Scientist: The target is adenylate kinase from the Terrabacteria group: MQQNKMVVLITGASHTGKTLLAQKLLEKYKYSVLSIDLLKMGLIRSKNTDLTPKDDEELGFYLWKIVKEIVKTAVENKQNLIVEGCYIPFTWKQDFTEEYLKDILYQVWKNRKLL

The starting nanobody, numbered sequentially along the chain, is: QVQLVESGGGLVQAGGSLRLSCAVSGRISRLSAMGWFRQAPGKEREFVATIIVTLDLELYADSVKGRFTISRDTAKNMVFLQMNSLKIEDTALYYCAVLDYSDGKDYTDPEDYDYWGQGTQVTVSS

Co-folded model of the target and the binder:
């Protein structure tokens, strides 16, 4: 029995958002994409934080506080959303109850190319 | 417990075709993906194709796109790889693999797959 996931978290070393999986999800199911890098630059440039692009550890904590609530909202609204970027903590599940977790797929991009 | 058995390998001339089969037996609690990987002599195992069962998607390595087609038979719990327009570079030991639990995994990374067959040899001659 097939079960569609409503939110897909994709992380790894590359931040391009052009993974093979993300491309197929967009093509077949018309998933929207949230790039955490775009959100980051938007928040920095709009002065919603004093952090700079060099403050990766602090950015990770700051961005995840926002991103996790976006994910909850997408699940609640039954929206098909890819969230992609390197600021997803390995402990991400701790921020969600089972009600949310059942609708989230987590994938890790390990290689920028298939070698 | 869980067993994967590949078949259909052999010797074929360049430009030819082969169809690989993989029979899967045993209990798999969360079948997430079924895929094919290959290993040429002196090389590491590499991704060929996978069916992501939970998403109804197929992924292909760039080197095989347009030439190889992955498919499955749900009733018989089998996965297939139709290989057309074979090249000498396709010569390898081909493995069937199953990804049971996909959380935190990469569908294209052989180290993330849980169960493996013993492989079937495909040899492409000029």

Colleague: Every structure and change in binding here is predicted, not measured.

Scientist: The first design makes two CDR3 swaps, S102D and Y107F. The serine's backbone hydrogen-bonds to target Q107, and the tyrosine rests against target L21 and Q107. What happens?

Colleague: The modelled interaction gets stronger, making this the running best. F107 keeps the tyrosine's partners, while D102 keeps the hydrogen bond and adds contact with target L105. Shedding a hydroxyl may suit the greasy L21, but either swap could be responsible.

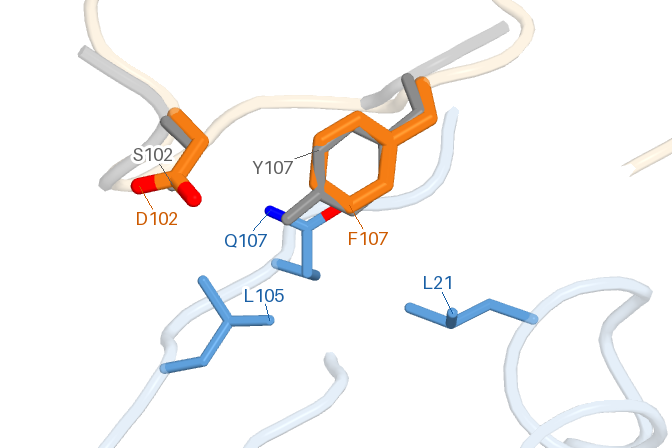
Y107F and S102D near target L21, L105 and Q107, with old side chains gray, new ones orange and target residues blue. In every panel, a dashed line is a polar contact in that particular model; the description keeps to bonds found in a majority of the models.

Scientist: What about L55I with D103V? In CDR2, L55 touches target Q3, K5 and L105 and hydrogen-bonds through its backbone to Y29. Binder D103 forms a salt bridge with target K93 and touches Y106.

Colleague: The modelled interaction is far weaker, with no reliable placement of the nanobody. Valine cannot form that salt bridge, and isoleucine's branching near the backbone may fit poorly.

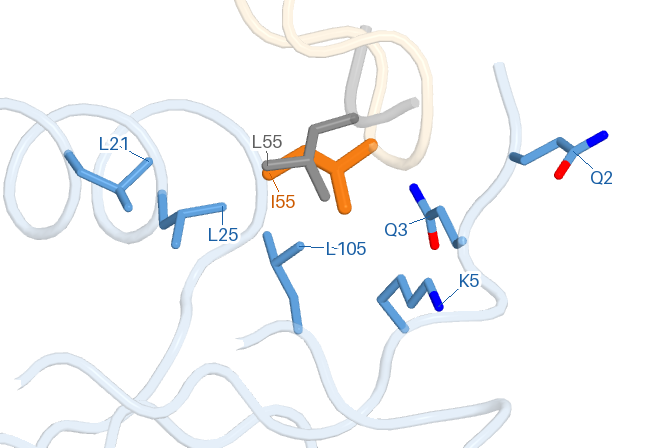
L55I near target Q3, K5, L25 and L105.

Scientist: Next come L31R, M34L and D56N. The first two, in CDR1, have no consistent target contact. D56 salt-bridges to target K28, and its backbone hydrogen-bonds to K28 and Y29.

Colleague: This strengthens the modelled interaction and becomes the running best. R31 hydrogen-bonds to the target backbone at K102 and I104, plausibly helped by arginine's reach. N56 gives up the salt bridge but keeps the backbone bonds, and L34 makes no lasting contact. Binder L55 now also meets target M6 and L25.

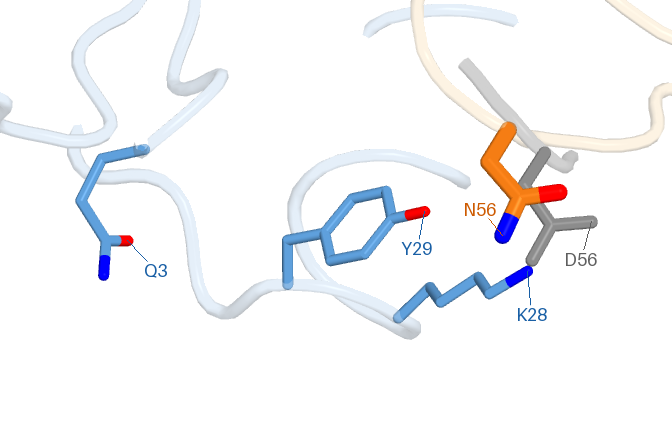
D56N near target Q3, K28 and Y29.

Scientist: And D102N with T108I? Binder D102 lies against target L105, and T108 against target W109.

Colleague: The modelled interaction weakens. I108 adds contact with target R112, but N102 only grazes L105 and Y106. That looser fit or the lost charge may outweigh the gain.

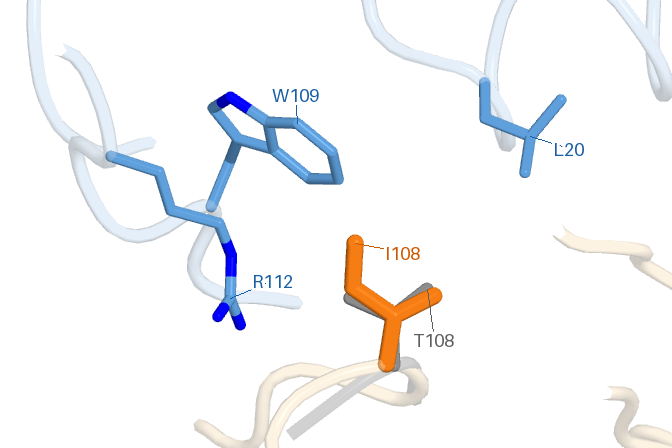
T108I near target L20, W109 and R112.

Scientist: Consider L55Y, L57I and G104N. L55 nestles against target M6, L25 and L105, and L57 against target K24, L25 and K28. G104 pairs backbone to backbone with target Y106.

Colleague: No trustworthy complex emerges, and the modelled interaction is much weaker. Tyrosine may be too bulky for its spot, or the backbone pairing may need glycine's small size. The three effects can't be separated.

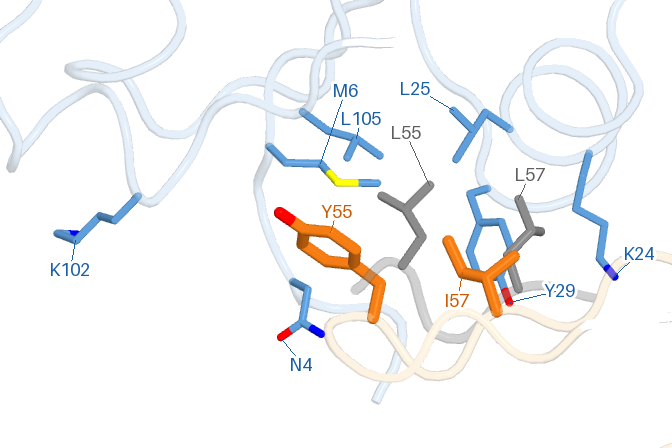
L55Y and L57I near target M6, K24, L25, Y29 and L105.

Scientist: How do L59V and D112S fare? L59 sits on target L20 and K24, while D112 salt-bridges to target K110.

Colleague: They weaken the modelled interaction sharply. The nanobody shifts, V59 meets target W109 instead, and S112 has no stable partner. A shorter side chain and a missing charge probably loosen separate anchors.

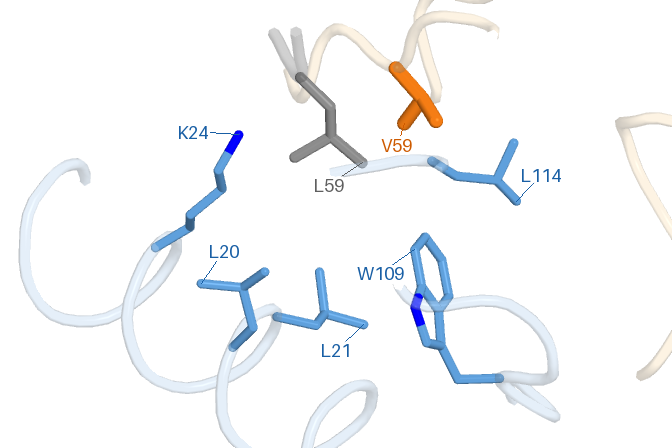
L59V near target L20, K24 and W109.

Scientist: Then T54V and Y101E? T54 touches target M6, and Y101 has no regular contact with the target.

Colleague: Here the modelled interaction gets stronger, giving a new running best. V54 still touches M6, and E101 stays off the interface. Binder R30 gains a hydrogen bond to target K102's backbone and a salt bridge with target D103, so the benefit may be indirect.

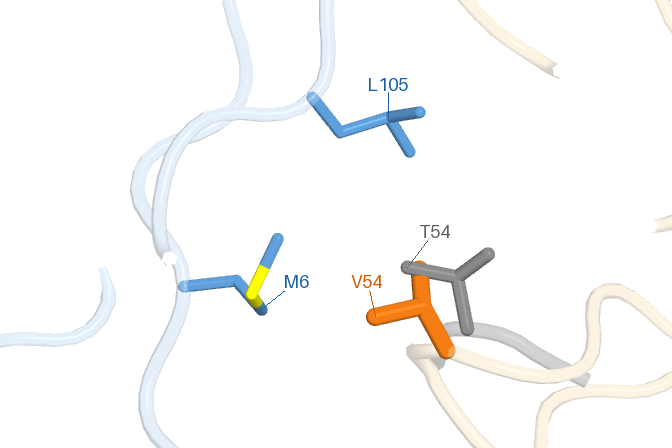
T54V near target M6 and L105.

Scientist: Take R31L, L55I and F107L. R31 hydrogen-bonds to target I104's backbone, L55 occupies its hydrophobic patch, and F107 covers target L21, L105 and Q107.

Colleague: The result is a far weaker modelled interaction, with the nanobody repositioned. L31 touches target L105 but cannot make arginine's hydrogen bond, I55 loses M6, and L107 merely brushes Q107. Hydrophobic character alone seems insufficient without the matching shape.

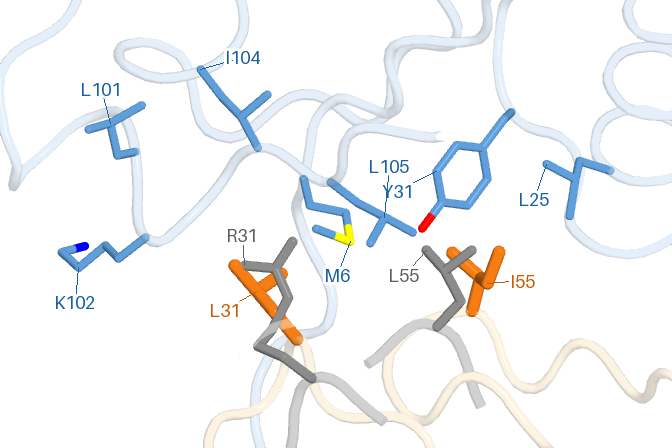
L55I and R31L near target M6, L25, I104 and L105.

Scientist: What of L55F and D106H? L55 contacts target M6, L25 and L105. D106 lies against target W109 and K110, hydrogen-bonding to K110's backbone.

Colleague: The modelled interaction drops steeply. F55 keeps the leucine's partners and adds target L21, but its neighbors N56 and L57 lose contacts with target Y29. H106 only skims target Q107. The ring may displace CDR2, while histidine apparently cannot replace aspartate's hold.

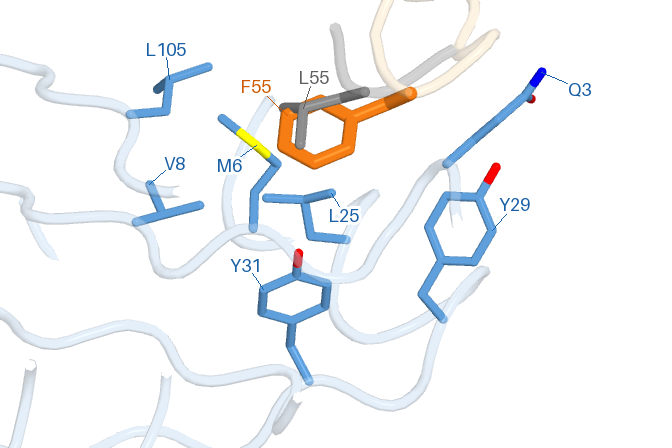
L55F near target M6, L25, Y29 and L105.

Scientist: Suppose we have R31V and D103W. R31 bonds to target I104's backbone, and binder D103 pairs with target K93.

Colleague: That leaves the modelled interaction much weaker. V31 loses steady contact, and W103 leans on target W92 and K93 without a salt bridge. Binder G104 also loses its backbone pairing. The extra packing probably cannot repay those polar bonds.

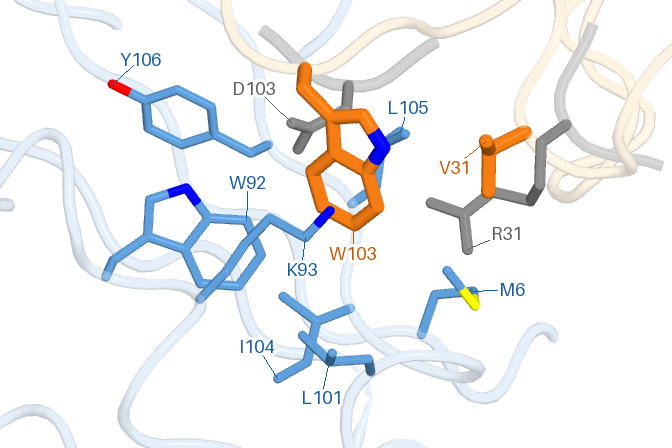
D103W and R31V near target W92, K93, I104 and Y106.

Scientist: And K105E with D106E? K105 pairs its backbone with target V108, and D106 holds target W109 and K110.

Colleague: A large weakening of the modelled interaction follows. E105 pairs with target Y106 instead, and E106 makes only glancing contacts. Binder D103 loses its salt bridge too. The charge reversal or glutamate's extra length may pull CDR3 out of alignment.

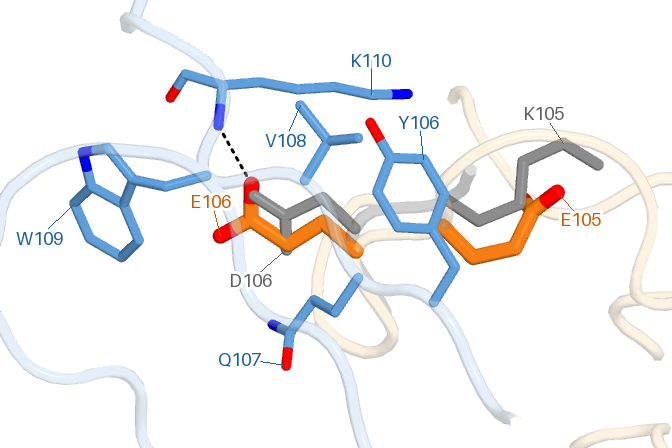
D106E and K105E near target Y106, V108, W109 and K110.

Scientist: V54T and F107Y restore two starting residues. V54 touches target M6, and F107 touches target L21, L105 and Q107.

Colleague: The modelled interaction is essentially unchanged, and the running best stays. T54 adds target L105, while Y107 trades L105 for W109. Both positions seem to tolerate a hydroxyl, so the earlier gains can't simply be credited to removing one.

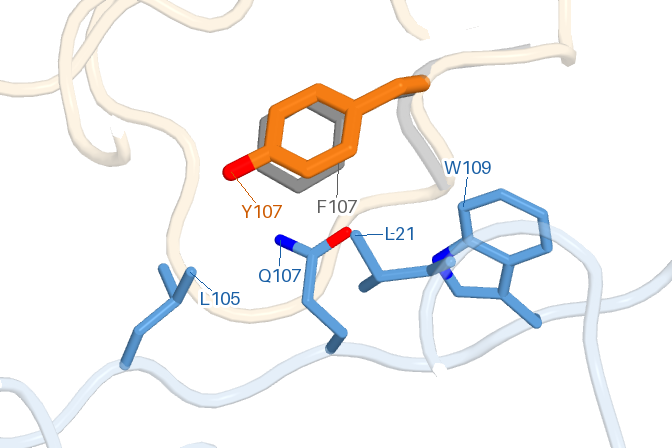
F107Y near target L21, L105, Q107 and W109.

Scientist: What happens with L59P, D102G and G104R? L59 contacts target L20, L21 and K24, D102 touches target L105, and G104 pairs with target Y106.

Colleague: The modelled interaction becomes far weaker, and the binding orientation is uncertain. Proline could distort the backbone, glycine removes a contacting side chain, and arginine may crowd the backbone pairing.

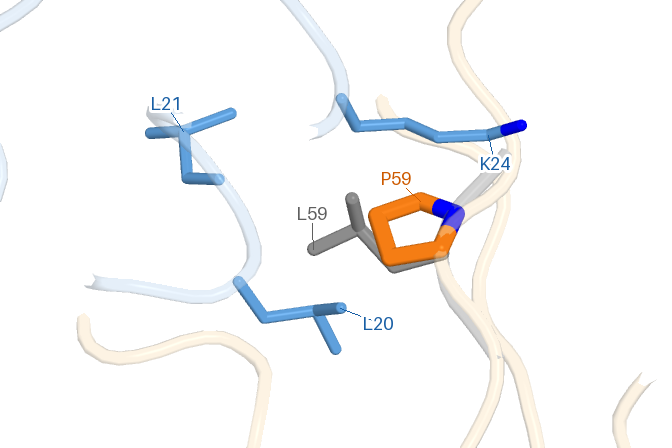
L59P, laid onto the earlier design's pose, near target L20, L21 and K24.

Scientist: Now L59V, D106I and D109E. L59 spans target L20, L21 and K24, D106 bonds to target K110's backbone, and D109 salt-bridges to target R112.

Colleague: Together they greatly weaken the modelled interaction. V59 retains only L20, I106 touches V108 and K110 without hydrogen bonding, and E109 switches to K110, which binder D112 releases. Reach and precise placement of the acids both appear to matter.

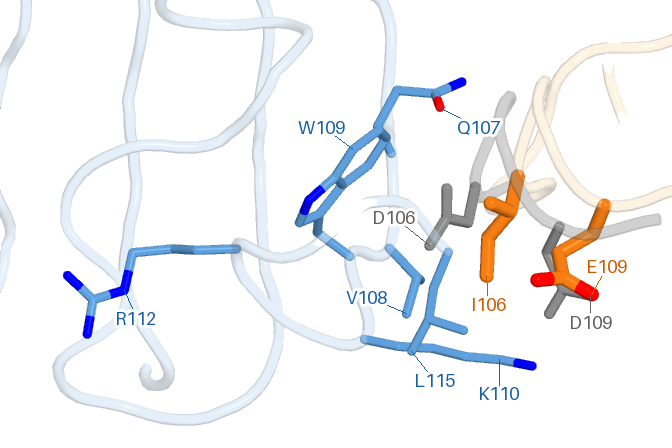
D106I and D109E near target V108, K110 and R112.

Scientist: How about D103T and D112T? These binder aspartates form salt bridges with target K93 and K110, respectively.

Colleague: The modelled interaction is much weaker, and the nanobody moves. T103 still touches K93, while T112 has no persistent contact. Neutral threonine makes neither salt bridge, suggesting that at least one helps hold CDR3 in place.

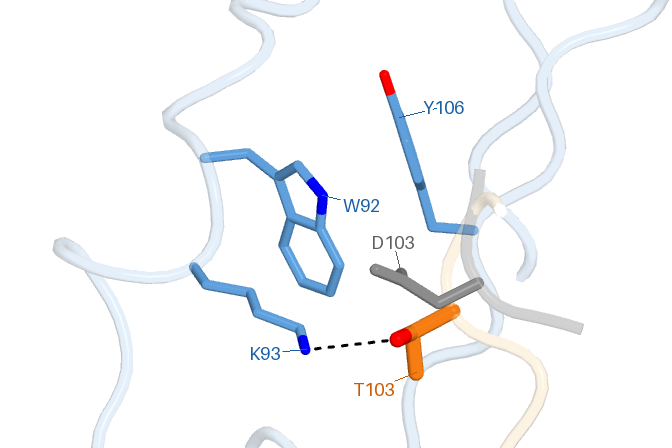
D103T near target W92, K93 and Y106.

Scientist: And L55Q with K105A? L55 fits against target M6, L25 and L105, and K105 shares a backbone bond with target V108.

Colleague: The modelled interaction weakens severely, leaving no dependable binding arrangement. Polar glutamine is probably a poor match for that oily patch, though removing the lysine side chain may contribute.

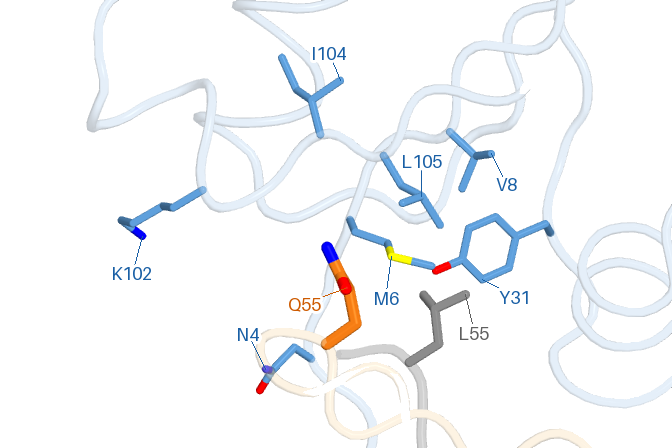
L55Q near target M6, V8, I104 and L105.

Scientist: What about L57V and F107Y? L57 lies along target K24, L25, K28 and Y29, and F107 against target L21, L105 and Q107.

Colleague: The modelled interaction ends up far weaker. V57 retains only Y29, binder L55 and N56 each lose a backbone bond, and Y107 loses target L105. Since tyrosine was tolerated alongside V54T, the likelier cause is valine being too short to reach the helix.

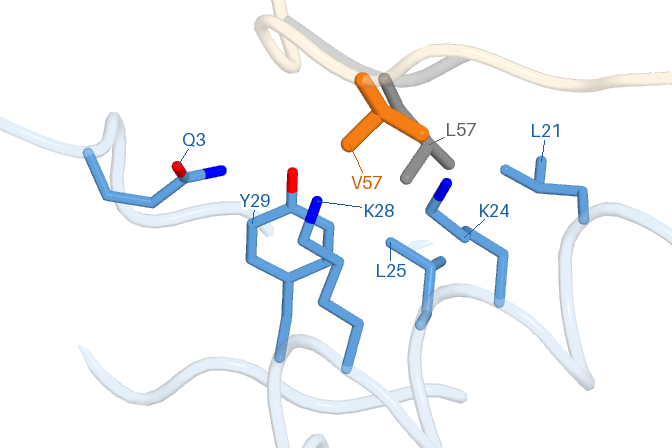
L57V near target K24, L25, K28 and Y29.

Scientist: Take R31L, G104W and T108G. R31 bonds to target I104's backbone, G104 pairs with target Y106, and T108 lightly brushes target L20 and W109.

Colleague: This gives a much weaker modelled interaction and no credible docked structure. Leucine cannot supply arginine's hydrogen bond, tryptophan may obstruct the backbone pairing, and glycine could loosen the loop.

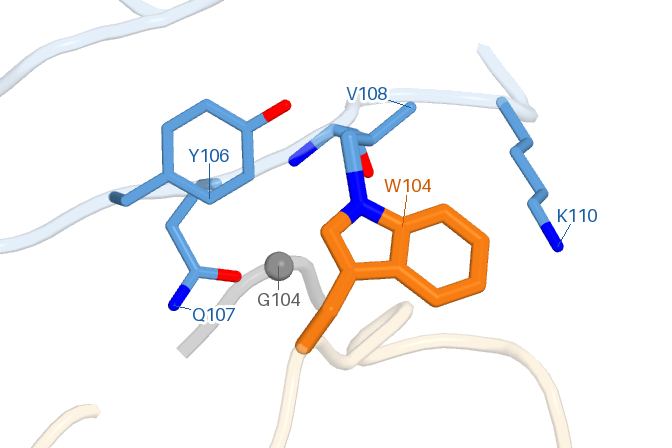
G104W near target Y106, Q107, V108 and K110.

Scientist: Which design is best overall?

Colleague: The one carrying L31R, M34L, T54V, D56N, Y101E, S102D and Y107F. Its modelled interaction is far stronger than the starting design's, and its interface is confidently predicted. Its sequence is: QVQLVESGGGLVQAGGSLRLSCAVSGRISRRSALGWFRQAPGKEREFVATIIVVLNLELYADSVKGRFTISRDTAKNMVFLQMNSLKIEDTALYYCAVLDEDDGKDFTDPEDYDYWGQGTQVTVSS

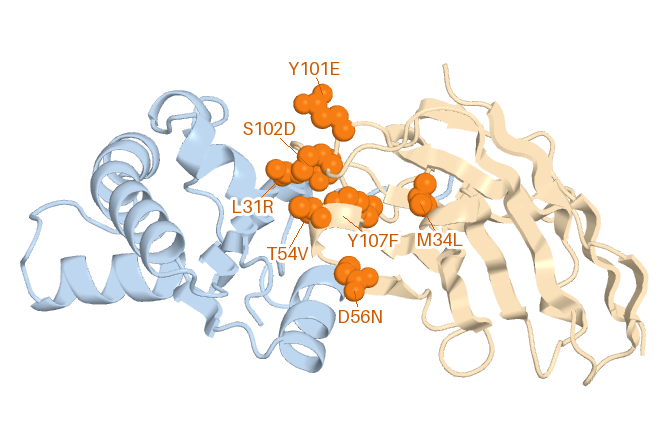
The whole final complex, with the target pale blue, the binder pale orange and side chains that differ from the start as orange spheres.

Scientist: So what does this target want from a binder?

Colleague: The predictions favor leucines at binder positions 55, 57 and 59, covering target M6, L105 and the helical surface from L20 to Y29. They favor CDR3 running along the target's strand, with G104 and K105 pairing to the backbone of target Y106 and V108, and an aromatic ring, phenylalanine or tyrosine, at binder 107.

Around that core, they favor aspartates at binder 103, 109 and 112, facing target K93, R112 and K110, and another at 106 bonding to K110's backbone. Binder R31 adds a hydrogen bond to target I104's backbone.

They disfavor shortening or reshaping the three leucines, putting a side chain on G104, and neutralizing or lengthening those aspartates. Every design combined swaps, so these preferences are inferences from patterns across designs.